Biochemist: The target is a helix-turn-helix DNA binding protein from unclassified Caudoviricetes.

Target sequence: MMGGYEHGQGARLRSLRDYLGLSAKEIADELGVSIRSYQNFESGRAAIPTGVLNEVADMVHKLDELAGAYSEQDELSLAGMTTIQRRAAGIAAAANPELRLTP

Starting minibinder: MSIEEKKKLVKKLLKIWKELIEEALKRGVSKEELEDFIIIYDMMKDEVKGIDDFSAEELDNYIRVIKKHIDKIKEKFLQ

A model of the two together, with the target as the first chain:
Amino acid sequence: MMGGYEHGQGARLRSLRDYLGLSAKEIADELGVSIRSYQNFESGRAAIPTGVLNEVADMVHKLDELAGAYSEQDELSLAGMTTIQRRAAGIAAAANPELRLTP
Amino acid sequence: MSIEEKKKLVKKLLKIWKELIEEALKRGVSKEELEDFIIIYDMMKDEVKGIDDFSAEELDNYIRVIKKHIDKIKEKFLQ
């Protein structure tokens, strides 16, 4: 059974990756695709499977939820954080000037 | 591991992945539930047709990604 594909979504994919703060290698690993496939998706050279786009949307949703949770804290340690956690911390810090970040 | 050993491992892992998809279908998992695995498998199978041009780093990338899929399909559907 062939799954669905989306054309013309490479610029959107790249913009969402920039929002997530991930390298091409990092997001390809998260999506379970090769680096070759991922680069072809962003350039528009290959159509993007809908499952891939859905997973990226889920990652954005989870980033925003994490940033919201972080923004409610008084203090947040950055030690041991993943790339997405550090990104969420930055979004939270921008939203809550009272949030104290420690290394 | 030599480049030639890595190529053999990529091909072996792709075969295992295909067999696991087939086993899941045999156990009654629908094609809809397996859609993402099948799509990604077909994409990577096609890319690997060019395996003789892959660097060691590229081969390592395929090995890592395919192993993750093998683990994920076993965990999700073959428990």

Structural biologist: Every structure and every effect on binding here comes from computation, not experiment.

Biochemist: What does mutating the binder's Lys72 to Arg do?

Structural biologist: Predicted binding is about the same. Lys72, on helix 3, has no steady partner, while Arg forms a salt bridge with target Glu55. That brings no clear benefit, so the starting design remains the incumbent, our best so far.

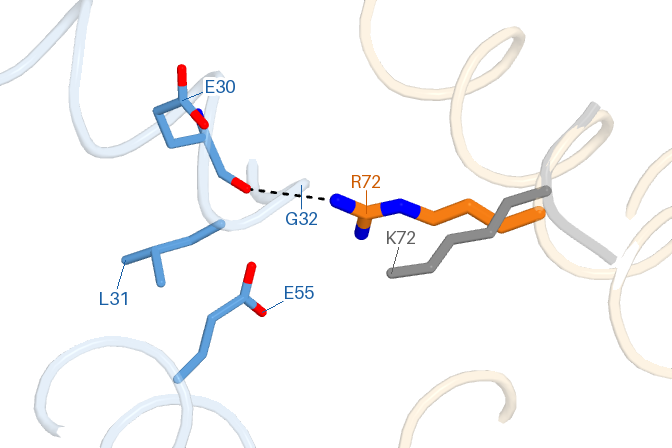
Lys72 to Arg near target Glu30, Leu31, Gly32 and Glu55, with the old side chain gray, the new one orange and target residues blue. Each close-up shows one of several predicted models, with close polar atoms joined by dashes; only those that persist from model to model count as bonds in the text.

Biochemist: And Ile39 to Phe, on helix 2?

Structural biologist: This mutation is predicted to weaken binding. Ile39 rests against target Pro49, whereas the Phe variant cannot be placed reliably. The ring may be too bulky there.

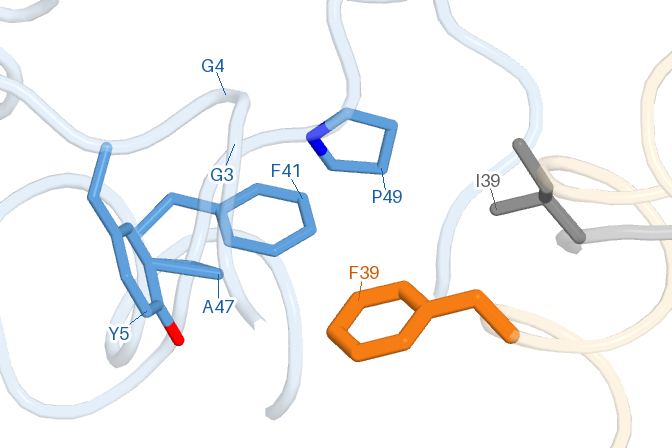
Ile39 to Phe near target Tyr5, Phe41 and Pro49.

Biochemist: What about Glu47 to Phe, further along that helix?

Structural biologist: Binding is predicted to weaken. Glu47 hydrogen-bonds to target Ser34 and Ser37. The variant's position is uncertain, but a nonpolar ring could not replace those bonds.

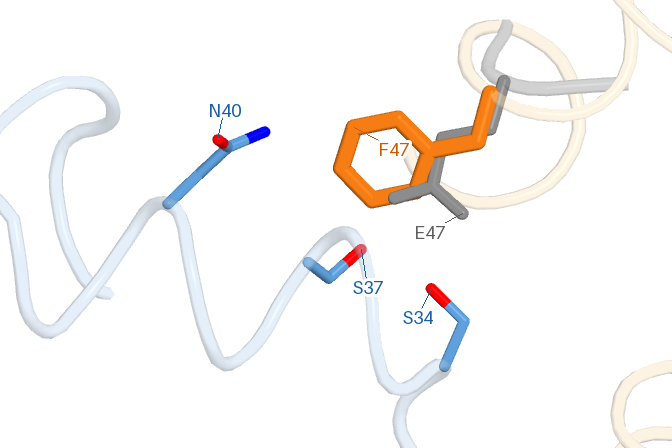
Glu47 to Phe, overlaid on the incumbent's pose, with target Ser34, Ser37 and Asn40.

Biochemist: Suppose we reverse a charge on helix 2, Glu35 to Arg?

Structural biologist: Modelled binding hardly moves. Glu35 touches target Gly3 and hydrogen-bonds to the Gly4 backbone, while Arg finds no lasting contact. Those interactions seem dispensable.

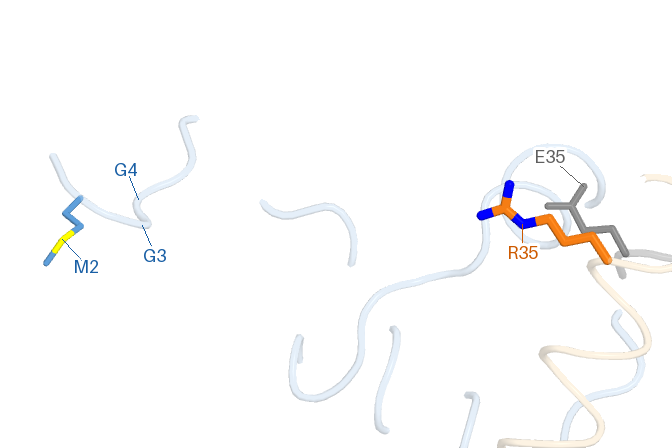
Glu35 to Arg beside target Met2, Gly3 and Gly4.

Biochemist: How does His69 to Asn fare, on helix 3?

Structural biologist: It is predicted to strengthen binding, and this variant becomes the incumbent. Asn keeps the hydrogen bond to the backbone of target Gly32 but gives up the packing His had there. Binder Ile40 also gains contact with target Val33, so the smaller residue may let the surfaces settle together.

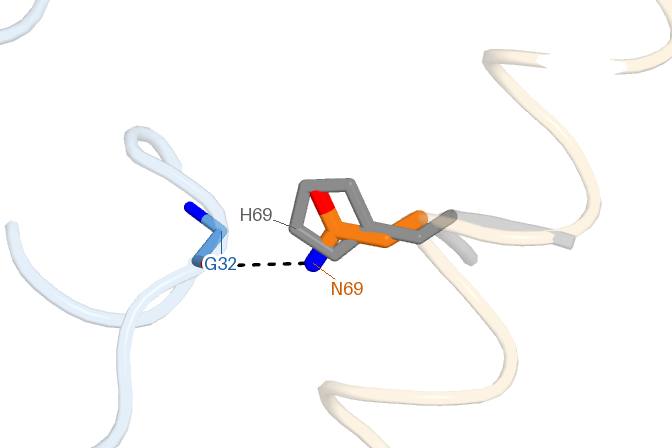
His69 to Asn beside target Gly32.

Biochemist: What happens with Leu25 to Glu, on helix 1?

Structural biologist: Predicted binding is essentially unchanged. Neither residue engages the target steadily, and Leu stays.

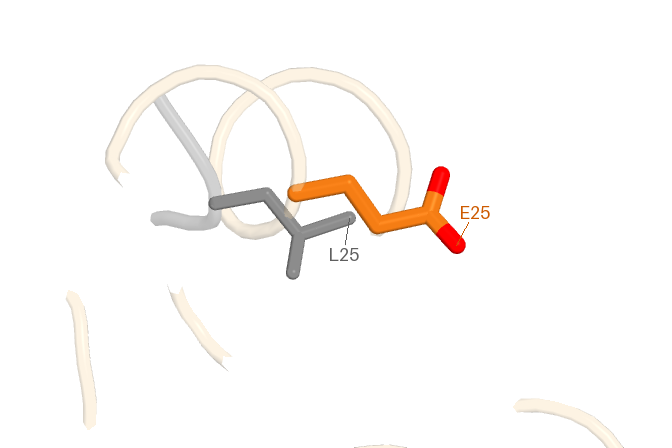
Leu25 to Glu, with no target residue near enough to draw.

Biochemist: And Glu58 to Arg together with Val65 to Met, both on helix 3?

Structural biologist: The pair is predicted to weaken binding greatly, leaving no dependable pose. Glu58 forms a salt bridge with target Arg36, and Val65 lies against target Gly32 and Val33. Charge repulsion and crowding are both plausible, but this variant cannot separate them.

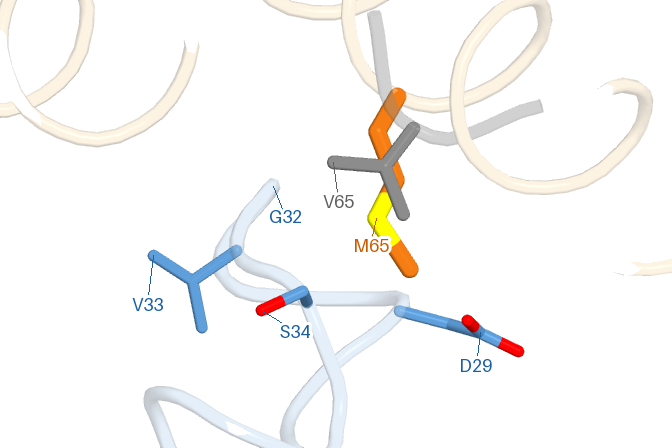
Val65 to Met near target Asp29, Gly32, Val33 and Ser34.

Biochemist: What does Met43 to Thr do, on helix 2?

Structural biologist: It weakens predicted binding. Met43 reaches target Phe41 and Pro49, whereas Thr only grazes target Ser37. Binder Met44 also loses target Val33. Gains at binder Glu35, Ile39 and Glu47 do not compensate, suggesting that long hydrophobic reach matters here.

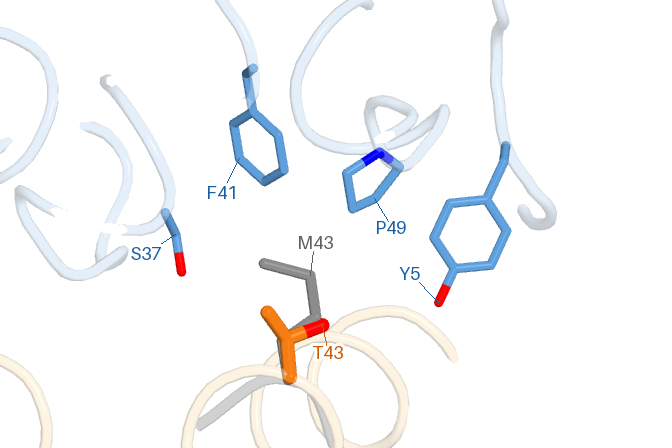
Met43 to Thr with target Tyr5, Ser37, Phe41 and Pro49.

Biochemist: How about Val65 to Phe with Asn69 to Gln?

Structural biologist: Binding is predicted to weaken sharply. The incumbent's Val65 and Asn69 both meet target Gly32, and the variant has no trustworthy placement. Larger side chains may hold helix 3 away from that backbone, though neither mutation can be blamed individually.

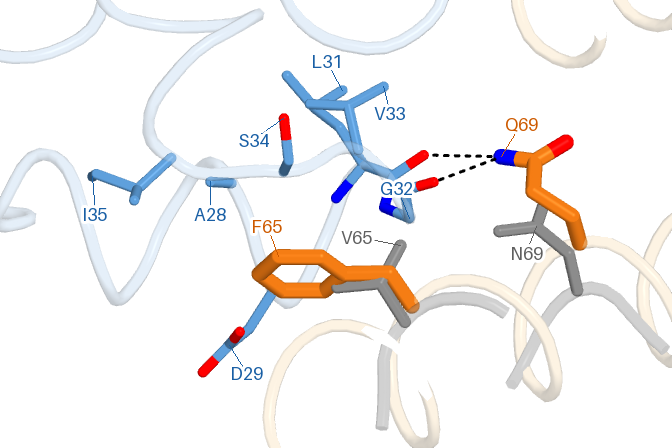
Val65 to Phe and Asn69 to Gln near target Leu31, Gly32, Val33 and Ser34.

Biochemist: And Met44 to Ile, on helix 2?

Structural biologist: Predicted binding holds level, so Met stays. Ile loses the contacts Met makes with target Val33 and Ser34. Meanwhile binder Ile39 meets target Tyr5 and binder Lys72 pairs with target Glu55, perhaps offsetting the loss.

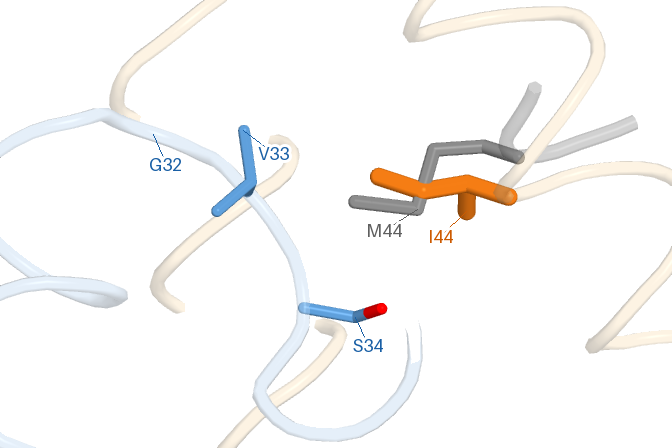
Met44 to Ile beside target Gly32, Val33 and Ser34.

Biochemist: What of Glu32 to Met, early in helix 2?

Structural biologist: No real change in binding is predicted. Neither side chain keeps hold of the target, so the extra hydrophobic surface apparently goes unused.

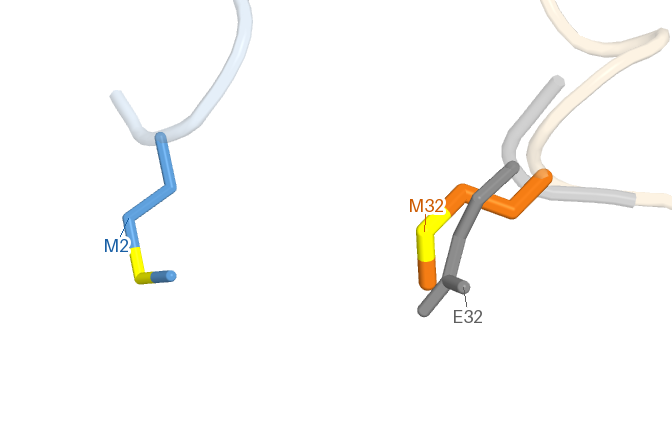
Glu32 to Met near target Met2.

Biochemist: How does Ile40 to Gln turn out, on the same helix?

Structural biologist: It is predicted to weaken binding severely. Ile40 sits against target Val33, and with Gln no convincing complex emerges. A polar amide probably suits that hydrophobic spot poorly.

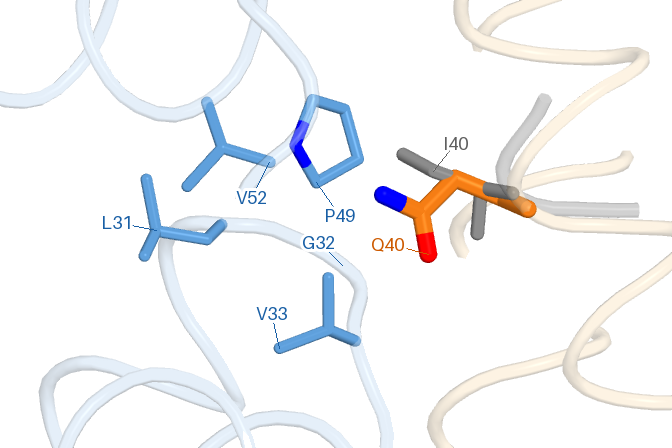
Ile40 to Gln near target Leu31, Val33, Pro49 and Val52.

Biochemist: And Glu47 to Asp?

Structural biologist: Predicted binding weakens greatly, and the pose becomes uncertain. Asp keeps the charge but is a carbon shorter, so it may fall short of target Ser34 and Ser37. Taken with the Phe variant, this suggests the position needs both hydrogen bonding and reach.

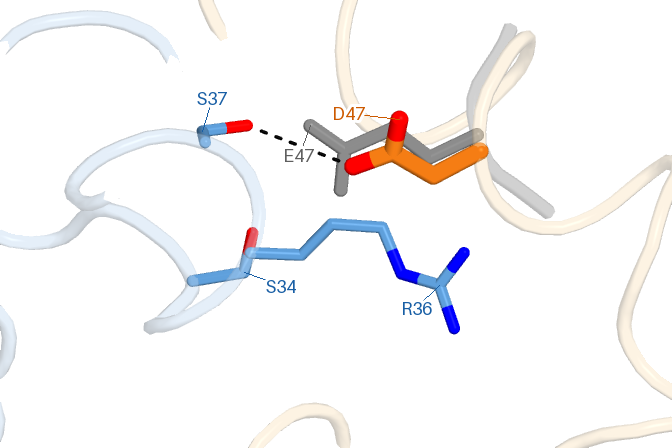
Glu47 to Asp with target Ser34, Arg36 and Ser37.

Biochemist: What about the same swap on helix 3, Glu57 to Asp?

Structural biologist: That leaves modelled binding much as it is. Glu57 only brushes target Lys25 in this incumbent, so little seems lost when Asp lets go.

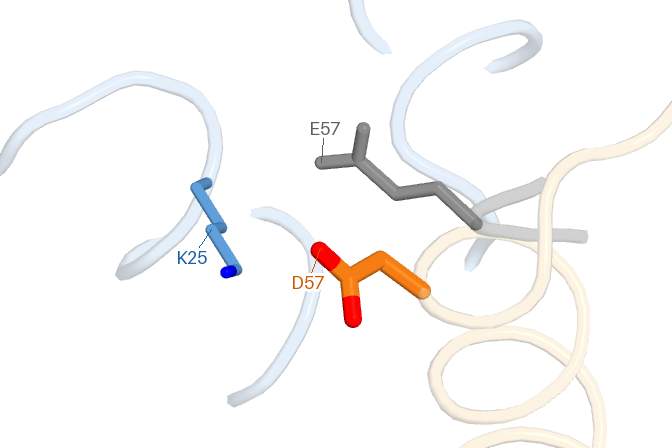
Glu57 to Asp near target Lys25.

Biochemist: What does Val65 to Ala do?

Structural biologist: It is predicted to strengthen binding, and joins Asn69 in the incumbent. Ala still touches target Gly32 and Val33, perhaps fitting more easily. Binder Glu35 gains a hydrogen bond to the target's Gly4 backbone, and binder Ile39 meets target Tyr5. Binder Lys68 trades a bond to the target's Asp29 backbone for packing against Glu30, while binder Met44 loses target Val33.

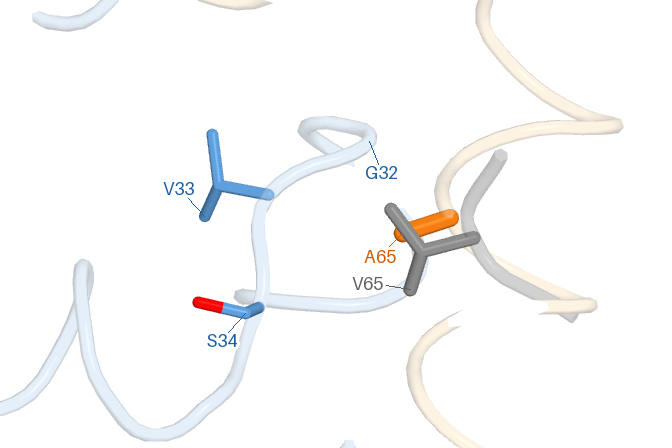
Val65 to Ala beside target Gly32, Val33 and Ser34.

Biochemist: And Asn61 to Gln, one helical turn away?

Structural biologist: Binding is predicted to strengthen, making this the new incumbent. Asn touches target Ile35 and hydrogen-bonds to its backbone. Gln keeps that, adds hydrogen bonds to target Asp29 and the Val33 backbone, and lies against Ser34, presumably thanks to its extra length. Binder Met44 regains target Val33, while binder Glu35 loses its bond to target Gly4.

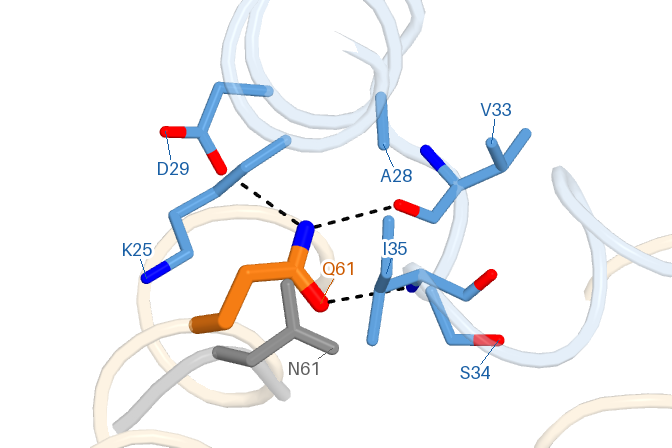
Asn61 to Gln with target Asp29, Val33, Ser34 and Ile35.

Biochemist: How about Trp17 to Tyr together with Lys72 to Arg?

Structural biologist: Together they are predicted to strengthen binding, and both are kept. Neither Trp nor Tyr at position 17, on helix 1, contacts the target steadily. Lys72 by now pairs with target Glu55, and Arg retains that salt bridge while hydrogen-bonding to the backbone of target Glu30 and Leu31. Those bonds may help, but Arg alone is neutral in the starting design, so neither mutation can take the credit.

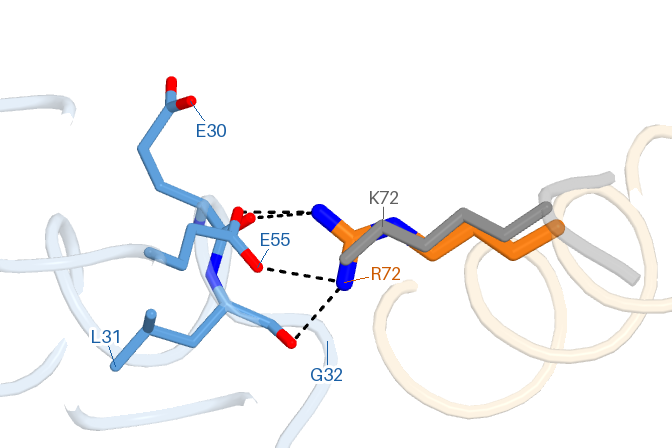
Lys72 to Arg with target Glu30, Leu31, Gly32 and Glu55.

Biochemist: Which design comes out best overall?

Structural biologist: The one combining Trp17 to Tyr, Asn61 to Gln, Val65 to Ala, His69 to Asn and Lys72 to Arg. It is predicted to bind far more strongly than the start, with a confidently modelled interface.

Final sequence: MSIEEKKKLVKKLLKIYKELIEEALKRGVSKEELEDFIIIYDMMKDEVKGIDDFSAEELDQYIRAIKKNIDRIKEKFLQ

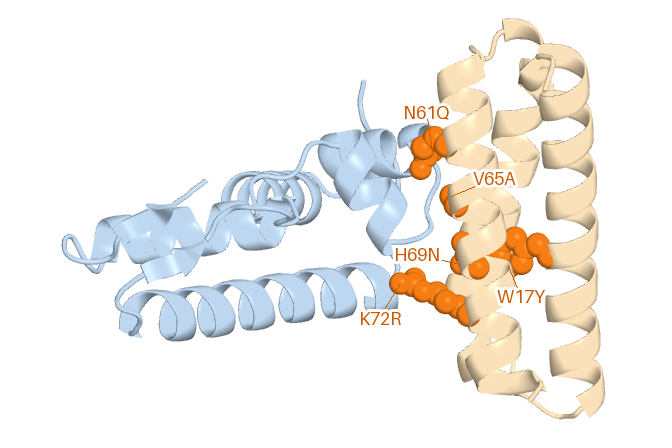
The final complex, with the target pale blue, the binder pale orange and the side chains that differ from the start as orange spheres.

Biochemist: So what does this target want from a binder?

Structural biologist: The predictions favor two helices covering the target's stretch from Gly32 to Ser37. On helix 2, they favor hydrophobic Ile40 against target Val33, long Met43 against target Phe41, and Glu47 reaching target Ser34 and Ser37.

On helix 3, they favor small Ala65 and compact Asn69 at target Gly32, with the longer Gln61 bonding to the neighboring backbone. Complementary charges surround these in the final model: binder Glu57, Glu58, Arg64 and Arg72 pair with target Lys25, Arg36, Asp29 and Glu55, respectively, though none is shown to be essential alone.

In the binder, the predictions argue against Phe at 39, a polar amide at 40, short Thr at 43, and a shorter or nonpolar residue at 47. Bulk at 65 and 69 and a positive charge at 58 also look risky, although that evidence comes largely from paired mutations.